# Antibody substitutions against a DUF6294 domain

An arginine on a target loop lay between the antibody's heavy and light chains in the starting model, with a target glutamate nearby. The target was a DUF6294 domain-containing protein from Candidatus Rokubacteria bacterium, and the binder was an Fv. All structures and binding effects here were computed, not measured.

Target sequence: MAIFPSVGGRRGFKSWTWSDWTIGDLHLEYGTLTLESRGRAHFECVTYTTRRNGPDHWWAGFSLETREGVKLHAEPPRAGIAMPDDGPGVRYRWSFDFSYEASNFARIARVVQNAAR

Starting Fv, numbered sequentially along each chain: VH: EVQLQESGPSLVKPSQTLSLTCSVTGDSNTNILRSWIRKFPGNKLEYMGYIDYRGNTYYHPSLKSRISITRDTSKNQYYLQLNSVTTEDTATYYCARGSSSYWGQGTSVTVSS VL: DIVLTQSPATLSVTPGDSVSLSCRASQSVEDFLHWYQQKSHESPRLLIKYATILESGIPSRFSGSGSGTDFTLSINSVETEDFGMYFCQQDKNDPSTFGGGTKLEIK

A model of the two together, with the target as the first chain:
Amino acid sequence: MAIFPSVGGRRGFKSWTWSDWTIGDLHLEYGTLTLESRGRAHFECVTYTTRRNGPDHWWAGFSLETREGVKLHAEPPRAGIAMPDDGPGVRYRWSFDFSYEASNFARIARVVQNAAR
Amino acid sequence: EVQLQESGPSLVKPSQTLSLTCSVTGDSNTNILRSWIRKFPGNKLEYMGYIDYRGNTYYHPSLKSRISITRDTSKNQYYLQLNSVTTEDTATYYCARGSSSYWGQGTSVTVSS
Amino acid sequence: DIVLTQSPATLSVTPGDSVSLSCRASQSVEDFLHWYQQKSHESPRLLIKYATILESGIPSRFSGSGSGTDFTLSINSVETEDFGMYFCQQDKNDPSTFGGGTKLEIK
Repeated sequence: MAIFPSVGGRRGFKSWTWSDWTIGDLHLEYGTLTLESRGRAHFECVTYTTRRNGPDHWWAGFSLETREGVKLHAEPPRAGIAMPDDGPGVRYRWSFDFSYEASNFARIARVVQNAAR
Repeated sequence: EVQLQESGPSLVKPSQTLSLTCSVTGDSNTNILRSWIRKFPGNKLEYMGYIDYRGNTYYHPSLKSRISITRDTSKNQYYLQLNSVTTEDTATYYCARGSSSYWGQGTSVTVSS
Repeated sequence: DIVLTQSPATLSVTPGDSVSLSCRASQSVEDFLHWYQQKSHESPRLLIKYATILESGIPSRFSGSGSGTDFTLSINSVETEDFGMYFCQQDKNDPSTFGGGTKLEIK
């Protein structure tokens, strides 16, 4: 099931937030992608797993798109932090950065997280 | 929009089993955790446990010998059983979506002879 | 279990005052600390998540700070609808636990 983010931001920044997204045993409890007008992107999130045999990973990638759905940047999925099974329900915070073409900042109006396990 | 409604008896006798139902409407996320939390007289809150989409459960250690959380996914209903209740189990019982981000209306349960 | 100690147990204030409510954890919970409001005859309502993040729809007069073991909920210029109980919760580790609450009441 696809989860669409809430949109936010302030001058020179745009943000998209996902909450309570689940893929099987994997949970993205809270995650935010923040774009800076200078072409920096920061993804930060809280994940956990309810599976008792690990390690589990939430994989996150991103498509940065115009309002019309034209893809301006494709960030391939990468594995997040390993979530070993020392007790399901333990929360993990992790983040990563990537770059995108700064001249596209004004045109980016949609973000799709391409998530997997 | 998401609605959670607890239901069950408001009065239970000591040594009996408390059985409560959480009925969920308007929530398409079938994989999210479902939790039970209770509030005692005097405003003490206790996280009782949760159930995931596979039916795996976590129970508070102090309740582990007496608690059961189950579900019927076809009805989108979640159930709490608490065995061998005493007057100390008198509380308002809530179901919650996710760990505890959204709470039902609560149902008051008194354990009394 | 991680014990959360809230202080004071009761705060009596006049509308317009600014207040701070404390929550202290017995061991580090990092920023996995959340604040709830519960008014009489209502369910708890999430105000602040992850110590500092204001939940959508919550007035900006509410704010949270802290990390590790010491946390504060602040209300800038208390309004009459703010009176009630306030709870902190940690969910870094199972079992998730709650503080004993602070009652905010009219002086």

The arginine was target R91 and the glutamate target E29. The light chain covered both, along with target Y30, V46 and R93, while the heavy chain reached across target D20, T22, D25, Y48 and T50. Each trial was compared with the baseline, the best design up to that point.

## Heavy S99A/light D91K

With heavy S99A/light D91K, the modelled interface improved greatly, and the pair entered the baseline. Light D91 had formed a salt bridge with target R91 but sat near the like charge of target E29. Lysine reversed this, pairing with E29 while its backbone hydrogen-bonded to R91. Heavy A99 gave up the serine's hydrogen bond to R91. Satisfying E29 plausibly outweighed placing a positive charge near the arginine, though neither substitution was tested alone.

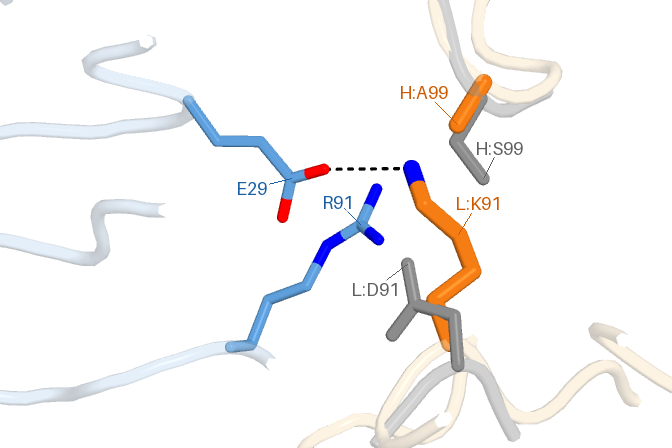
Light D91K and heavy S99A beside target E29 and R91, with old side chains gray, new ones orange and target residues blue. Here and below, any dashes link polar atoms that lie close in one sampled model; the text counts only contacts that most of the models share.

## Heavy I32V/G55E

Heavy I32V/G55E scored above the baseline and was carried forward. The valine rested against target D20 as isoleucine had, and heavy position 55 made no lasting contact before or after. Heavy N56 gained a hydrogen bond to target T50, and light F32 reached target Y92. Any benefit seemed indirect, since the substituted residues' own contacts did not explain it.

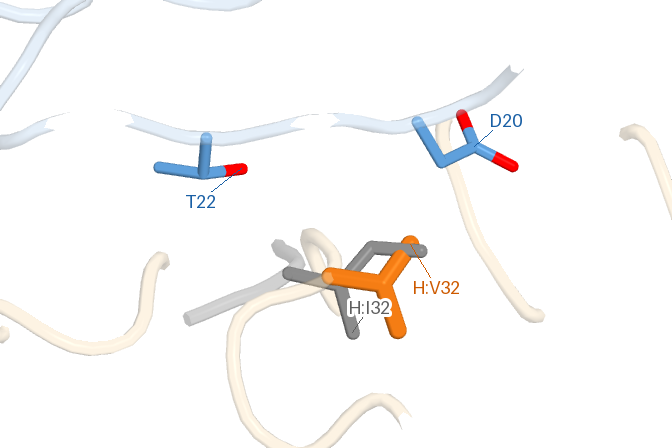
Heavy I32V with target D20 and T22.

## Heavy D52Y/light F32D

Heavy D52Y/light F32D produced a large predicted loss. Heavy D52 had hydrogen-bonded to target T50, and light F32 had lain against target V46, R91, Y92 and R93. The variant could not be placed reliably, so its contacts were unknown. Crowding by tyrosine or loss of the phenyl ring could have been responsible.

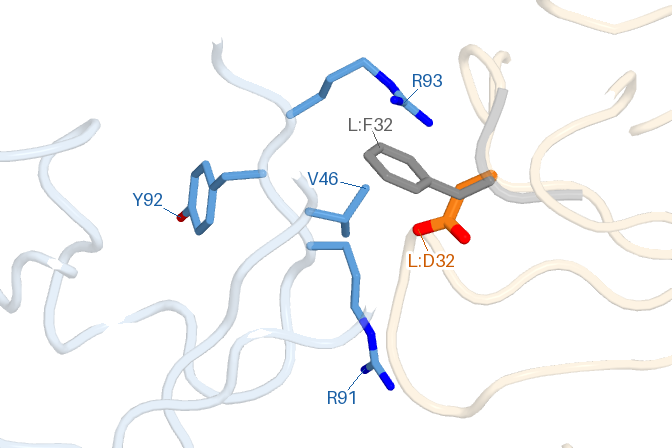
Light F32D, laid onto the earlier design's pose, with target V46, R91, Y92 and R93.

## Heavy N56K/light F32E

Heavy N56K/light F32E scored far below the baseline. Again no dependable pose emerged. The pair removed heavy N56, which had hydrogen-bonded to target D25 and T50, along with the light F32 ring. The neighboring target arginines might seem to invite an acid, but a carboxylate probably could not replace a flat, nonpolar surface against them and V46.

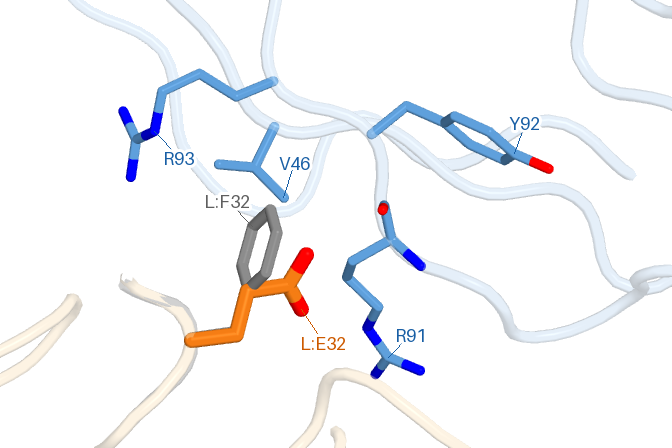
Light F32E, laid onto the earlier design's pose, with target V46, R91, Y92 and R93.

## Heavy N31V/R54H

The modelled interface deteriorated sharply with heavy N31V/R54H. Heavy V31 touched target T22 without the earlier backbone hydrogen bond. Heavy R54 had lain along target G24 and D25, forming a salt bridge with the latter, whereas the shorter, largely neutral histidine reached only G24. Heavy N56 also let go of target T50, suggesting a broader loosening of CDR-H2.

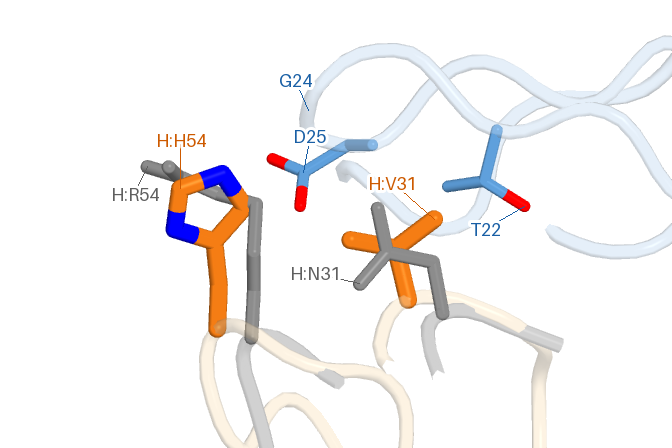
Heavy R54H and N31V with target T22, G24 and D25.

## Heavy Y53G/Y58F

Heavy Y53G/Y58F was expected to enhance affinity and became part of the baseline. Glycine gave up the tyrosine's contacts with target T22 and G24, while heavy position 58 stayed clear of the target. Heavy D52 now nestled against target H27 and T50, adding a hydrogen bond to H27. Removing the bulky ring may have let the loop settle better. The salt bridge from heavy R54 to target D25 disappeared, so it was apparently dispensable.

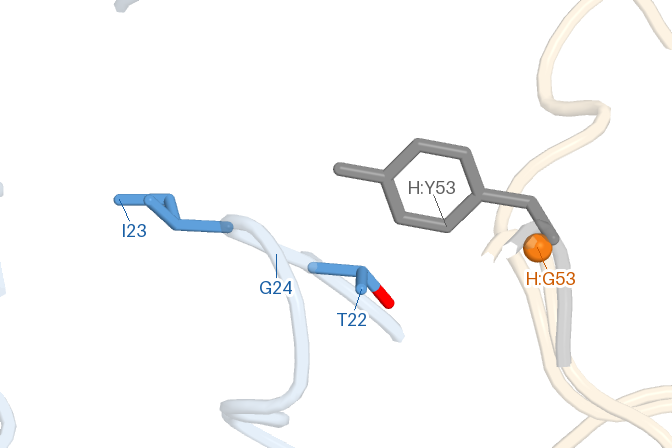
Heavy Y53G with target T22, I23 and G24.

## Light I53V/K92P

Light I53V/K92P was expected to hurt considerably. Valine preserved the contact with target Y30, but proline only grazed target V90 and R91, where light K92 had hydrogen-bonded to the R91 backbone. Proline lacks an amide hydrogen and restricts the main chain, making it the likelier cause.

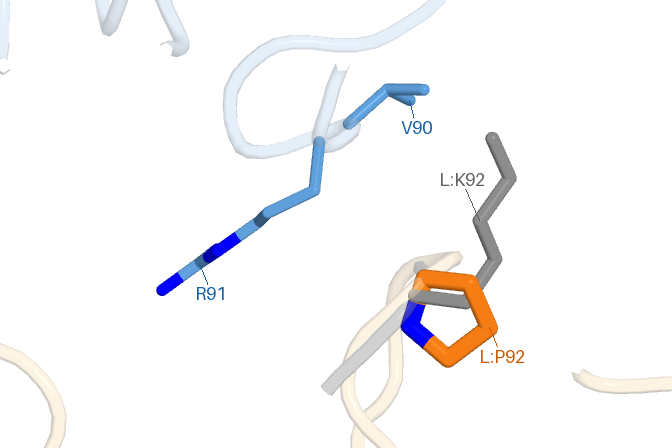
Light K92P with target V90 and R91.

## Heavy L33F/R54N

A large predicted loss followed heavy L33F/R54N. Phenylalanine kept the leucine's contact with target Y48 and added P88. Asparagine replaced the arginine's packing along target G24 and D25 with hydrogen bonds to D25 and T50. However, heavy D52 lost its bond to target H27, and heavy N29 its bond to the target D20 backbone. The new contacts may have come at the cost of the overall fit.

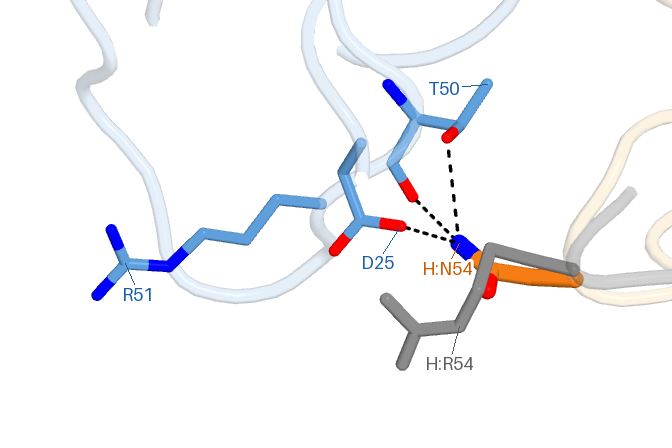
Heavy R54N, with the old binder laid onto the new pose, beside target D25, T50 and R51.

## Heavy G98N/light Y50L

Heavy G98N/light Y50L scored below the baseline. Light Y50 had set its ring against target E29, Y30 and V46 while hydrogen-bonding to E29. Leucine retained Y30 and V46 and reached target R93, but lost E29 altogether, a plausible cost. Heavy N98 found no steady partner where glycine had brushed target D20.

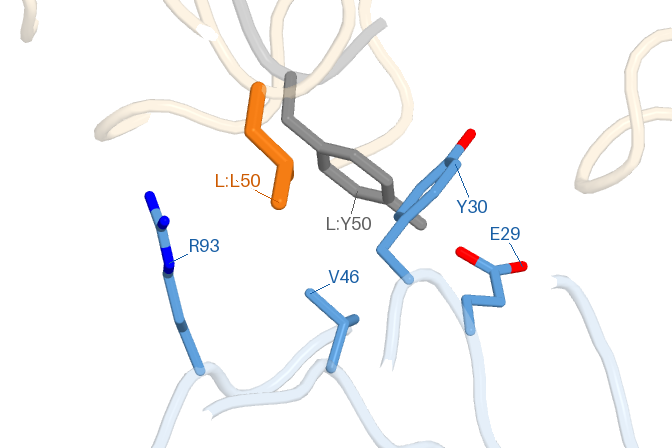
Light Y50L with target E29, Y30, V46 and R93.

## Heavy D52S/light Y50L

Heavy D52S/light Y50L was expected to reduce affinity. Serine removed a like charge beside target D25 and hydrogen-bonded to it, but surrendered the aspartate's bonds to target H27 and T50. Light L50 again missed target E29. Whatever the charge relief offered, it apparently did not cover these losses.

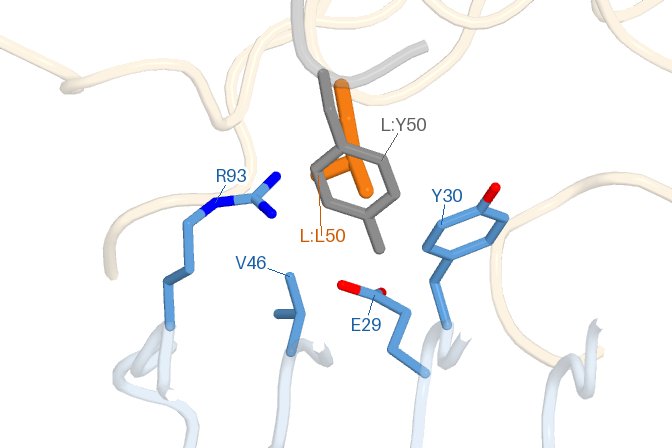
Light Y50L beside target E29, Y30, V46 and R93.

## Light Y50F/K91Q

For light Y50F/K91Q, the prediction was a loss. Phenylalanine kept the ring's packing but had no hydroxyl for target E29. Glutamine lay against target R91 and lacked the lysine's salt bridge to E29. Both polar links to the glutamate were gone, which probably mattered more than easing repulsion from the arginine.

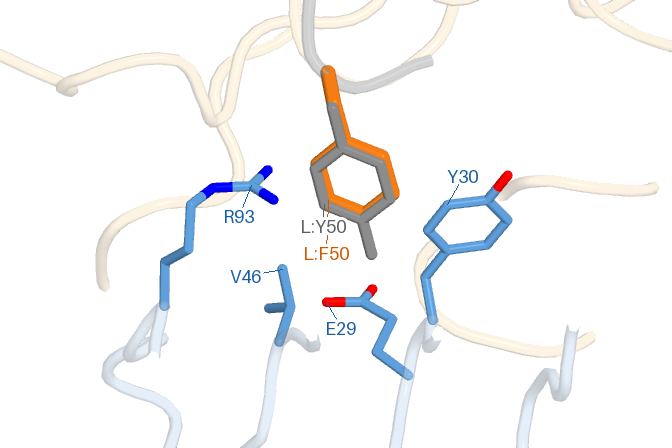
Light Y50F with target E29, Y30, V46 and R93.

## Heavy V32H/light F32D

Heavy V32H/light F32D made the modelled interface deteriorate severely. Histidine added a hydrogen bond to the target D20 backbone, but heavy R97 lost its salt bridge to that residue. Light D32 abandoned all the ring's packing and sat near the like charge of target E29, whose salt bridge with light K91 broke. This suggested why acids at light position 32 had accompanied poor predictions before.

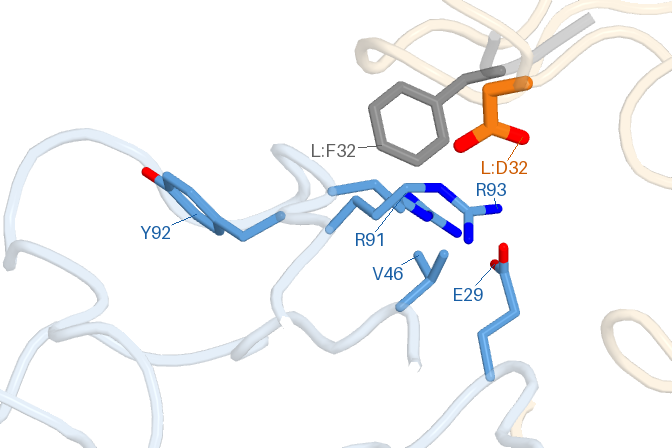
Light F32D with target E29, V46, R91, Y92 and R93.

## Heavy N56S/G98D

Heavy N56S/G98D fell far below the baseline in score. The shorter serine lost the asparagine's hydrogen bonds to target D25 and T50, and heavy D52 came away from target H27. Heavy D98 formed a salt bridge with target R91 but also approached E29, recreating the mixed charge environment of the original light D91. Either change could have contributed.

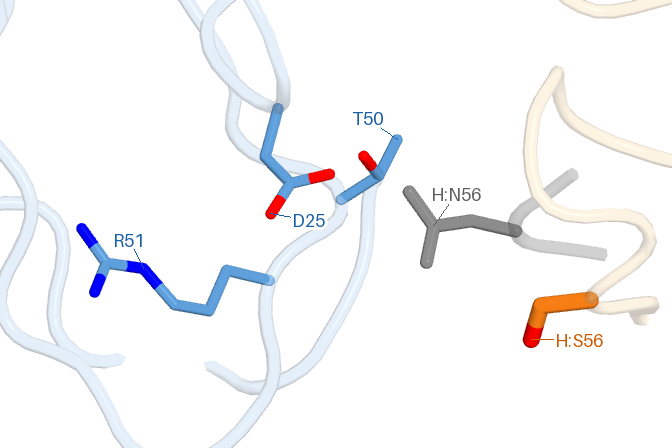
Heavy N56S with target D25, T50 and R51.

## Light K49F/Y50L

Light K49F/Y50L was expected to hurt. Phenylalanine leaned on target Y30 just as the framework lysine had, gaining no new partner. Leucine once more left target E29 without the tyrosine's hydrogen bond, the simplest explanation for the result.

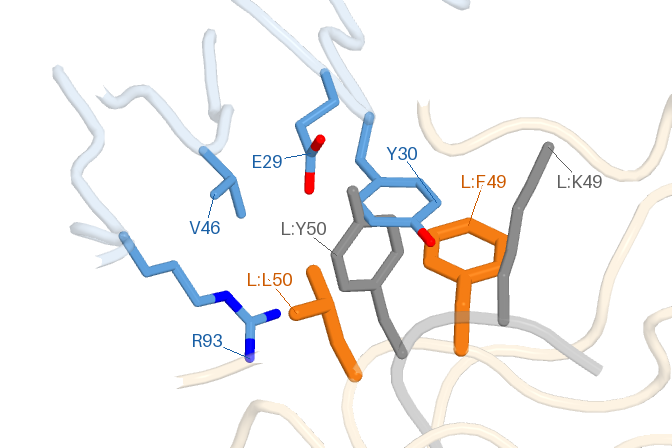
Light Y50L and K49F with target E29, Y30, V46 and R93.

## Heavy L33F/light Y50F

Heavy L33F/light Y50F was expected to reduce affinity greatly. Light F50 retained target Y30 and V46 but lost E29. Heavy F33 added target H27 to its contact with Y48, while heavy N29, N31 and D52 lost interactions nearby. Both variants carrying heavy F33 fared very poorly, hinting that the ring was too bulky there.

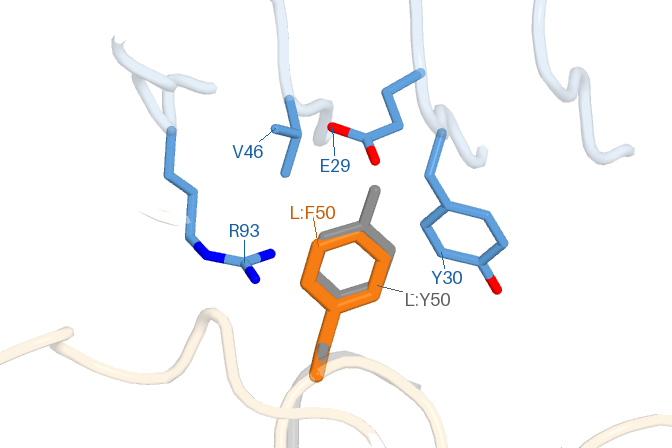
Light Y50F beside target E29, Y30, V46 and R93.

## Heavy A99S/light D31S

Heavy A99S/light D31S scored about level with the baseline and was not kept. Heavy S99 preserved the backbone hydrogen bond to target D20 and added another through its side chain. Light S31 exchanged a salt bridge with target R93 for a hydrogen bond. Unless these effects cancelled, both positions were tolerant, pointing to light D91K as the main source of the first predicted gain.

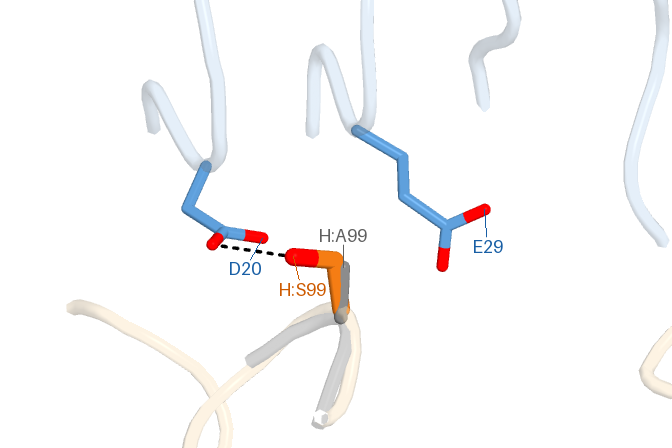
Heavy A99S with target D20 and E29.

## Light K49M/K91E

Light K49M/K91E brought a large predicted loss. Methionine maintained contact with target Y30. Glutamate formed a salt bridge with target R91, but faced E29 with a like charge where lysine had paired with it. Together with the aspartate and glutamine variants, this suggested that light position 91 was better used to complement E29.

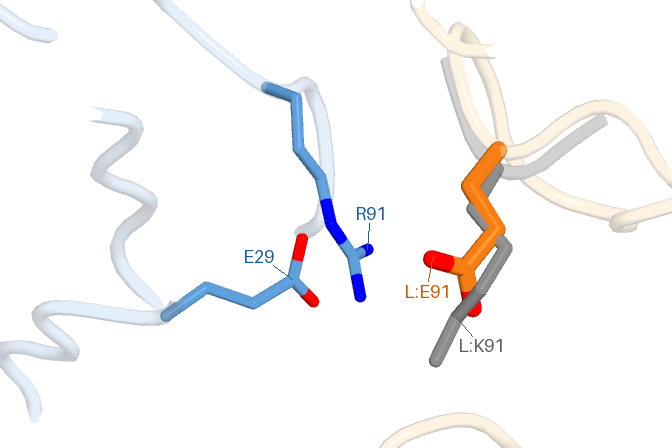
Light K91E with target E29 and R91.

## Heavy L33M/light D94S

The modelled interface deteriorated with heavy L33M/light D94S. Methionine lay against target Y48 as leucine had. Serine gained a hydrogen bond to the target P88 backbone, which the aspartate had only skimmed, while heavy A99 lost its backbone bond to target D20. These small shifts gave no clear explanation.

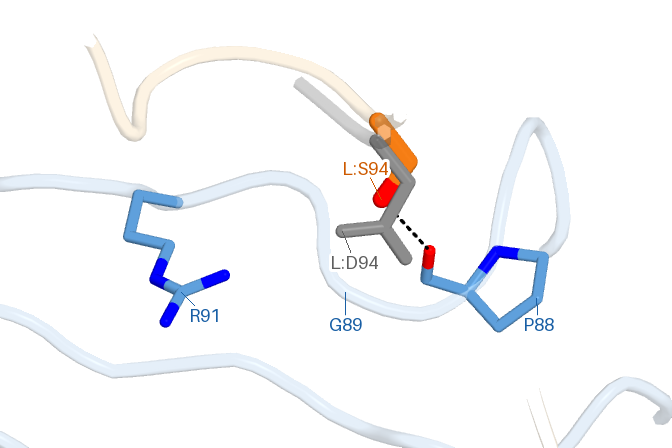
Light D94S with target P88, G89 and R91.

## What this target wants from a binder

The best design combined heavy I32V/Y53G/G55E/Y58F/S99A with light D91K. It scored far above the start, with a confidently modelled interface.

Final Fv: VH: EVQLQESGPSLVKPSQTLSLTCSVTGDSNTNVLRSWIRKFPGNKLEYMGYIDGRENTFYHPSLKSRISITRDTSKNQYYLQLNSVTTEDTATYYCARGASSYWGQGTSVTVSS VL: DIVLTQSPATLSVTPGDSVSLSCRASQSVEDFLHWYQQKSHESPRLLIKYATILESGIPSRFSGSGSGTDFTLSINSVETEDFGMYFCQQKKNDPSTFGGGTKLEIK

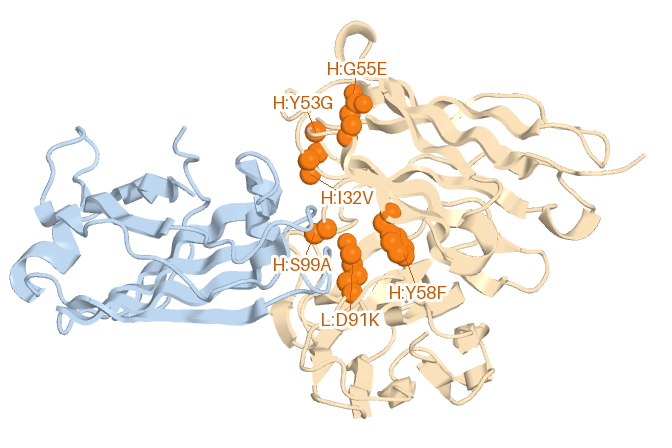
The final complex, with the target pale blue, the binder pale orange and side chains that differ from the start as orange spheres.

Because substitutions came in pairs, preferences at single positions remain inferences. The predictions favored giving target E29 both a positive partner, light K91, and a hydroxyl, from light Y50. Around target R91, they favored an aromatic ring at light position 32 and a residue able to donate a backbone hydrogen bond at light position 92.

On the heavy chain, they favored the short polar side chains of D52 and N56 around target D25, H27 and T50, with glycine at position 53 and the long arginine at 54. Leucine suited position 33 against target Y48, while heavy R97 supplied a salt bridge to target D20.

The predictions disfavored proline at light position 92, extra bulk at heavy positions 33 and 52, and, most consistently, acids close to target E29, even when they formed a salt bridge with target R91.